How can an antibody grip a surface where oily side chains sit among charges of both signs? The site on Sesquipedalian, from Anaeramoeba flamelloides, poses this problem: its helices display phenylalanine and leucine beside lysine, aspartate and glutamate, with more charges on nearby strands and loops. All structures and binding effects here come from computation, not experiment.

Target sequence: MSQQTKTKTKNETKTKEGYLFRKKVIGWKKNYFCLNGVNLTFYESRENKKLLGTIDISEAHMLPETDEKNSKHSFILTLHLPGGKSIKVSTDTQFNRDLWMKHIEENQEQTSEEN

Starting antibody Fv: VH: EVQLQESGPSLVKPSQTLSLTCSVTGDSKTSGAISWIRKFPGNKLEYMGYILYSGSAYYHPSLKSRISITRDTSKNQYYLQLNSVTTEDTATYYCARLDLDYWGQGTSVTVSS VL: DIVLTQSPATLSVTPGDSVSLSCRASQSVSINLHWYQQKSHESPRLLIKYASTLESGIPSRFSGSGSGTDFTLSINSVETEDFGMYFCQQSSSNPVTFGGGTKLEIK

Residues are numbered sequentially along each chain. Each design is built on and compared with the reference, the best design up to that point.

## Two light-chain serines

Light-chain Ser52 hydrogen-bonds to target Arg46, and light-chain Ser91 lies against target Phe95. What follows from Ser52→Gln with Ser91→Thr?

The pair is predicted to stabilize the complex and becomes the reference. Gln52 rests against Arg46 in place of the hydrogen bond, Thr91 stays on Phe95, and light-chain Asn94 gains contact with target Thr93. Threonine's extra methyl may suit the aromatic ring, though either substitution could be responsible.

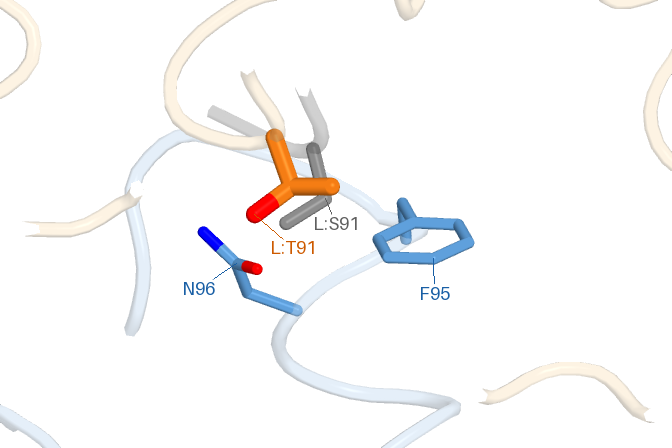
Light-chain Ser91→Thr beside target Phe95 and Asn96, with the old side chain gray, the new one orange and target residues blue. Each close-up shows one of several predicted models, with close polar atoms joined by dashes; only those that persist from model to model count as bonds in the text.

## Light-chain position 96

Light-chain Val96 also touches target Phe95. What does the extra carbon of Val96→Ile do?

It is predicted to stabilize the complex and is carried forward. Ile96 keeps the contact, the antibody shifts, and heavy-chain Tyr102 meets target Lys8. The larger side chain probably fits the ring more snugly.

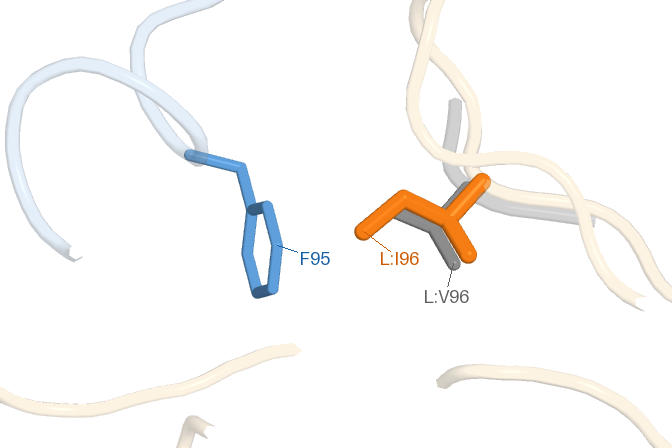
Light-chain Val96→Ile beside target Phe95.

## An isomer and an acid

Heavy-chain Leu98 nestles against target Phe95, Leu99 and Lys102. Light-chain Tyr50 hydrogen-bonds to target Lys16 and, through its own backbone, to Arg46. How do Leu98→Ile and Tyr50→Glu fare?

Strong destabilization is predicted, so the reference stands. Ile98 loses Leu99, while Glu50 only grazes target Lys16 and Glu17. The antibody shifts, and light-chain contacts with target Tyr19, Lys30 and Arg46 disappear, suggesting that this flank has loosened.

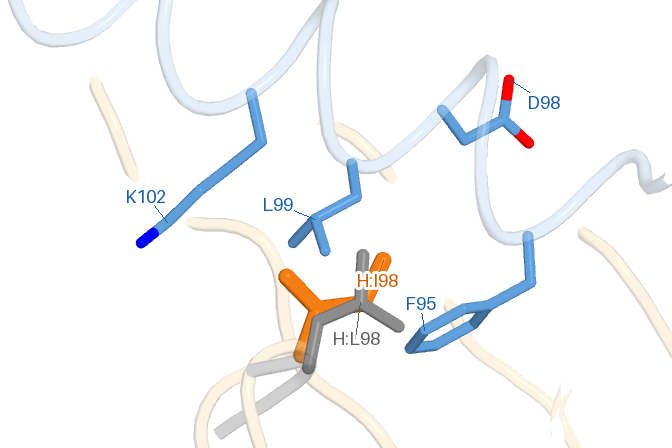
Heavy-chain Leu98→Ile with target Phe95, Asp98, Leu99 and Lys102.

## Around the phenylalanine

Heavy-chain Leu98 touches target Lys102 as well as Phe95 and Leu99, and light-chain Ile96 touches Phe95. What happens with Leu98→Glu and Ile96→Val?

This design is predicted to destabilize the complex severely, and no reliable binding arrangement emerges. Burying a charge against oily residues is probably costly, and valine also undoes an earlier gain.

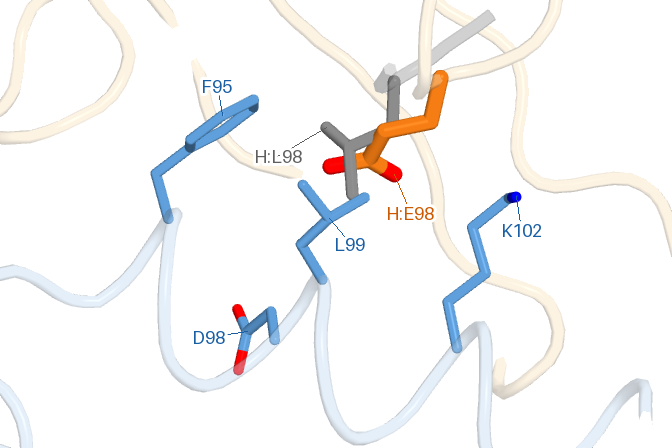
Heavy-chain Leu98→Glu with target Phe95, Asp98, Leu99 and Lys102.

## Moving aromatic bulk

Heavy-chain Tyr50 lies against target Phe95 and Asp98, hydrogen-bonding to Asp98 and the Phe95 backbone. Light-chain Ser56 merely brushes target Lys6 and Glu12. What about Tyr50→Ser with Ser56→Trp?

The prediction is a large destabilization, with the antibody's placement uncertain. Serine probably cannot replace the ring or reach its partners, although the tryptophan may also interfere.

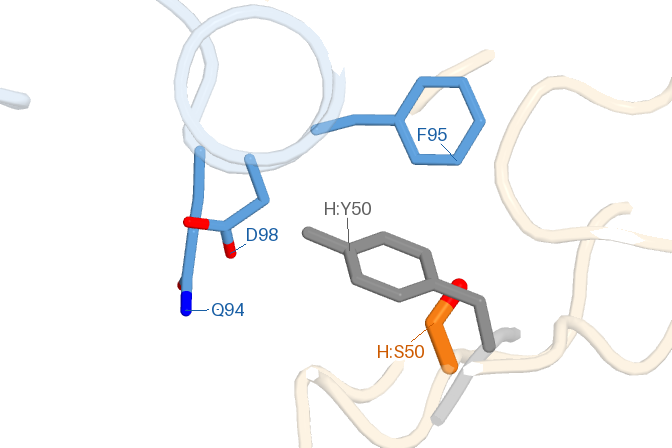
Heavy-chain Tyr50→Ser with target Gln94, Phe95 and Asp98.

## Valine in the third heavy-chain loop

What does heavy-chain Leu98→Val do alone, given that leucine spans target Phe95, Leu99 and Lys102?

It is predicted to destabilize the complex. Val98 retains only Lys102, apparently being too short to reach the hydrophobic pair.

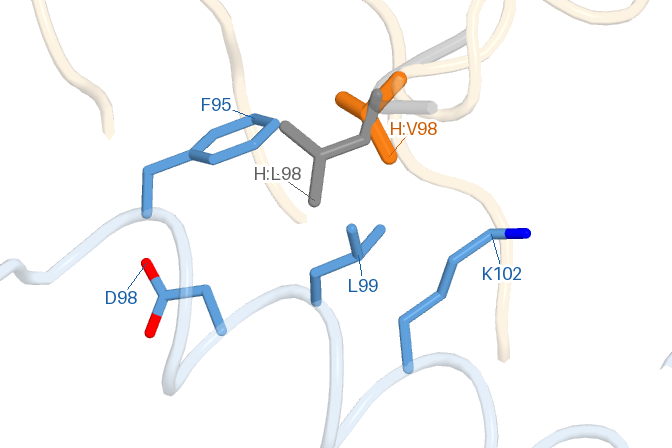
Heavy-chain Leu98→Val with target Phe95, Asp98, Leu99 and Lys102.

## Beside the target's glutamine

Heavy-chain Ala57 and Tyr58 each skim target Gln94. Do Ala57→Gly and Tyr58→Trp matter?

Predicted stability is essentially unchanged, and the reference stays. The Gly57 backbone hydrogen-bonds to Gln94, Trp58 finds no lasting partner, and heavy-chain Thr30 loses its packing against target Glu109. These small changes may cancel.

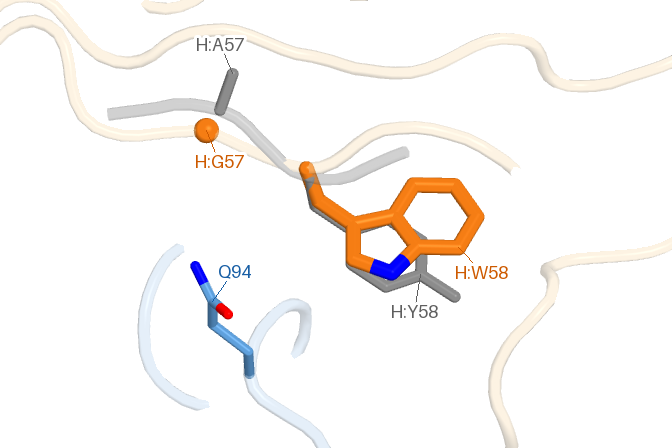
Heavy-chain Ala57→Gly and Tyr58→Trp near target Gln94.

## A hydroxyl and a charge

Heavy-chain Tyr50 both packs against and hydrogen-bonds to target Phe95 and Asp98, whereas light-chain Glu55 has no consistent contact. What comes of Tyr50→Phe with Glu55→Gln?

Together they are predicted to destabilize the complex greatly, leaving no trustworthy model of it. Phenylalanine keeps the ring, so the missing hydroxyl is the likely cause, but an effect of Gln55 cannot be excluded.

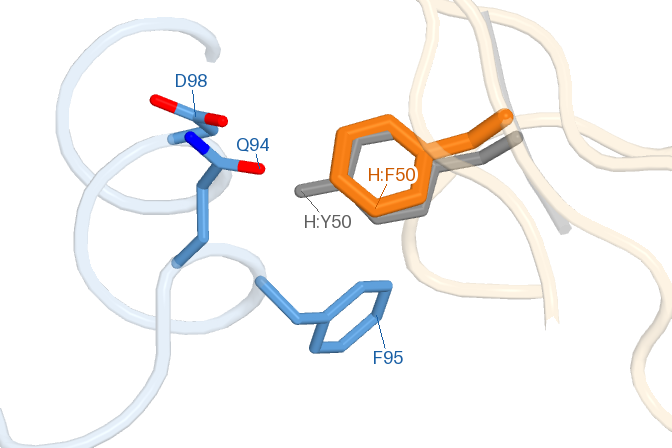
Heavy-chain Tyr50→Phe with target Gln94, Phe95 and Asp98.

## A branch and an amide

Light-chain Ser30 hydrogen-bonds to target Lys30, while heavy-chain Leu98 covers target Phe95, Leu99 and Lys102. How does Ser30→Gln combine with Leu98→Ile?

The design is predicted to destabilize the complex and is dropped. Gln30 preserves the hydrogen bond, but Ile98 again misses Leu99. Branching next to the backbone, as in valine, seems to fit poorly here.

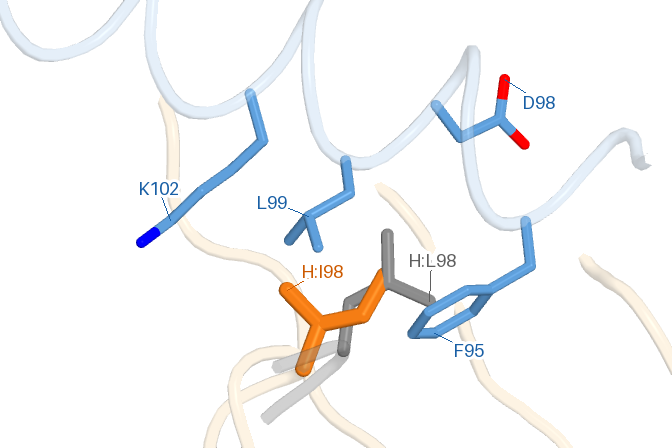
Heavy-chain Leu98→Ile with target Phe95, Asp98, Leu99 and Lys102.

## Reversing a charge

Heavy-chain Arg97 sits close to target Lys102, another positive charge. What does Arg97→Glu do?

The reversal is predicted to destabilize the complex sharply. Glu97 forms a salt bridge with Lys102 but lies near target Glu106, and heavy-chain Ser28 and Thr30 lose their hydrogen bonds to target Glu109. The new attraction apparently fails to offset these costs.

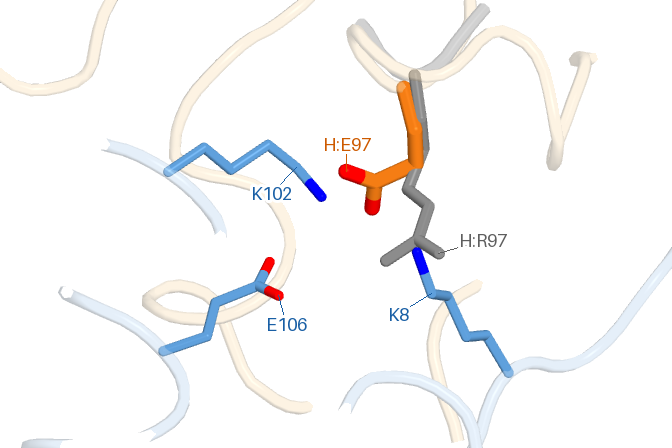
Heavy-chain Arg97→Glu with target Lys8, Lys102 and Glu106.

## An aspartate and an isoleucine

Heavy-chain Asp99 forms a salt bridge with target Lys102 and hydrogen-bonds to His103; light-chain Ile96 rests on target Phe95. What about Asp99→Ser with Ile96→Leu?

Destabilization is predicted, and neither is kept. Leu96 still touches Phe95, but Ser99 scarcely reaches target Leu99 and His103. Losing the carboxylate probably hurts, even though heavy-chain Asp101 now pairs with target Lys14.

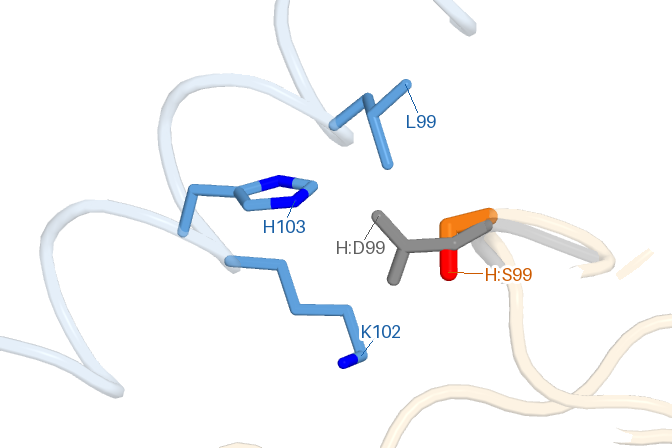
Heavy-chain Asp99→Ser with target Leu99, Lys102 and His103.

## A ring with the charge reversal

Heavy-chain Leu52 leans on target Asp98, and heavy-chain Arg97 is still near target Lys102. What happens when Leu52→Tyr accompanies Arg97→Glu?

This combination is predicted to stabilize the complex and becomes the reference. Tyr52 spans target Asp98 and Met101 and hydrogen-bonds to the Lys102 backbone, while Glu97 pairs with that lysine's side chain. The Glu109 hydrogen bonds are again lost, but the antibody shifts, bringing heavy-chain Thr30 against target Glu106 and Tyr53 against Glu105. Since Glu97 alone fared badly, tyrosine evidently makes the difference, though whether it needs Glu97 is untested.

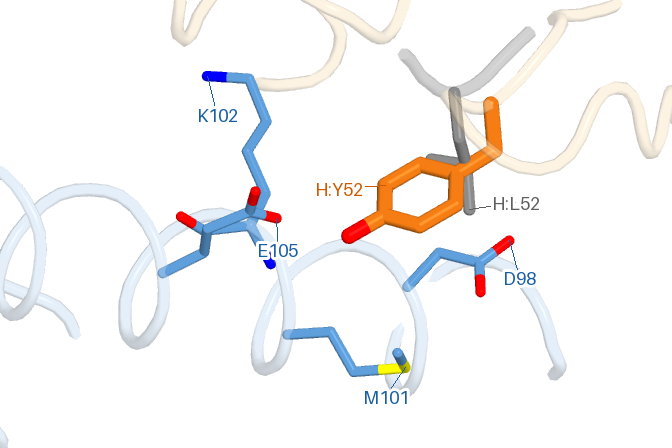
Heavy-chain Leu52→Tyr with target Asp98, Met101, Lys102 and Glu105.

## Two heavy-chain acids

Heavy-chain Asp99 now bridges target Lys14 and Lys102 and contacts Leu99 and His103, while heavy-chain Lys29 hardly touches target Glu109. How do Lys29→Asp and Asp99→Glu fare?

They are predicted to destabilize the complex substantially. Glu99 keeps Leu99 and His103 but loses the salt bridges, and Asp29 makes no stable contact. The longer side chain may misplace the charge, and Asp29 may be unwelcome near the target's glutamates.

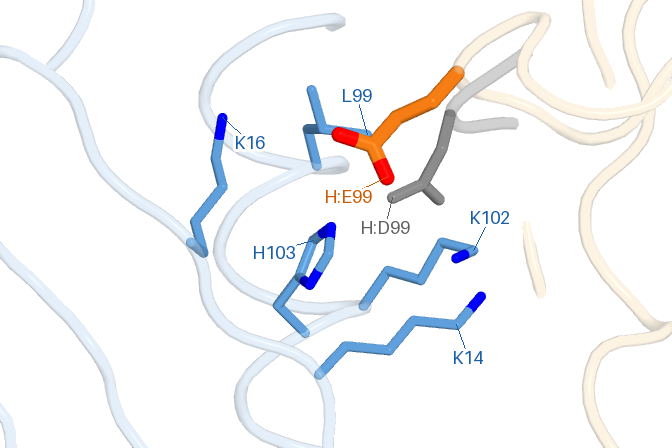
Heavy-chain Asp99→Glu with target Lys14, Lys16, Leu99, Lys102 and His103.

## Proline and phenylalanine

Heavy-chain Leu98 now touches target Phe95, Asp98, Leu99 and Lys102. Light-chain Tyr50 lies on target Glu17 and hydrogen-bonds to Lys16 and Arg46. What results from Leu98→Pro with Tyr50→Phe?

A major destabilization is predicted, without a dependable binding geometry. Proline may distort the loop and lacks leucine's reach, while phenylalanine has no hydroxyl to offer Lys16.

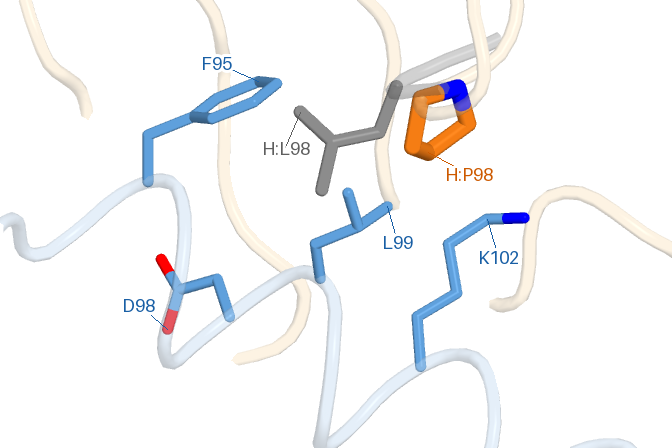
Heavy-chain Leu98→Pro, laid onto the reference's pose, with target Phe95, Asp98, Leu99 and Lys102.

## Two light-chain loops

Light-chain Ser30 now only brushes target Tyr19 and Lys30, and light-chain Ile96 contacts target Phe95. What do Ser30→Asn and Ile96→Val do?

The pair is predicted to destabilize the complex strongly. Both keep similar contacts, but heavy-chain Tyr50 loses its hydrogen bond to the Phe95 backbone. Valine may support this region less well, though the contacts do not explain so large an effect.

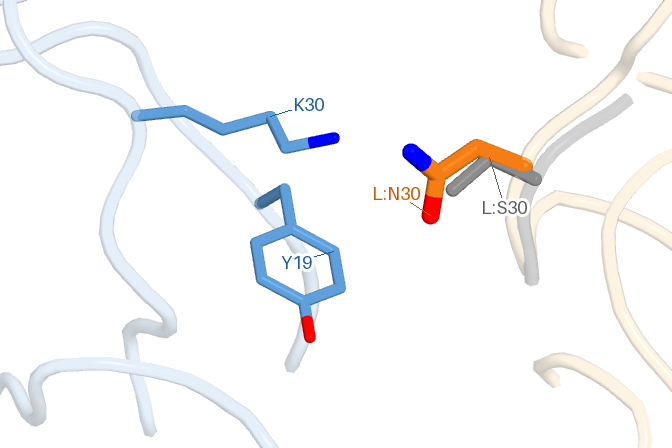
Light-chain Ser30→Asn near target Tyr19 and Lys30.

## What the predictions favor

The best design carries light-chain Ser52→Gln, Ser91→Thr and Val96→Ile with heavy-chain Leu52→Tyr and Arg97→Glu. Its interface is modelled with confidence, and it is predicted to form a far more stable complex than the starting antibody.

Final sequence: VH: EVQLQESGPSLVKPSQTLSLTCSVTGDSKTSGAISWIRKFPGNKLEYMGYIYYSGSAYYHPSLKSRISITRDTSKNQYYLQLNSVTTEDTATYYCAELDLDYWGQGTSVTVSS VL: DIVLTQSPATLSVTPGDSVSLSCRASQSVSINLHWYQQKSHESPRLLIKYAQTLESGIPSRFSGSGSGTDFTLSINSVETEDFGMYFCQQTSSNPITFGGGTKLEIK

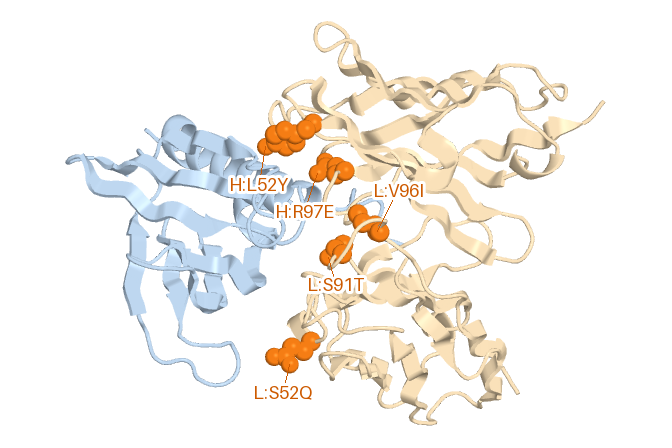
The whole final complex, with the target pale blue, the antibody pale orange and side chains that differ from the start as orange spheres.

The predictions favor close hydrophobic packing around target Phe95 and Leu99: leucine at heavy-chain 98 and isoleucine at light-chain 96, with threonine at light-chain 91 alongside. They favor tyrosines at heavy-chain 50 and 52, combining packing and hydrogen bonds along the target helix from Phe95 to Lys102. Light-chain Tyr50 by target Lys16 and heavy-chain Asp99 between target Lys14 and Lys102 also appear worth keeping, although both were replaced only alongside other substitutions.

They argue against shortening, rebranching or charging heavy-chain Leu98, and against removing the hydroxyl of either Tyr50. Glutamate at heavy-chain 97 is favored only in the company of Tyr52, so on this mixed surface a new salt bridge must be weighed against neighboring charges and the contacts it displaces.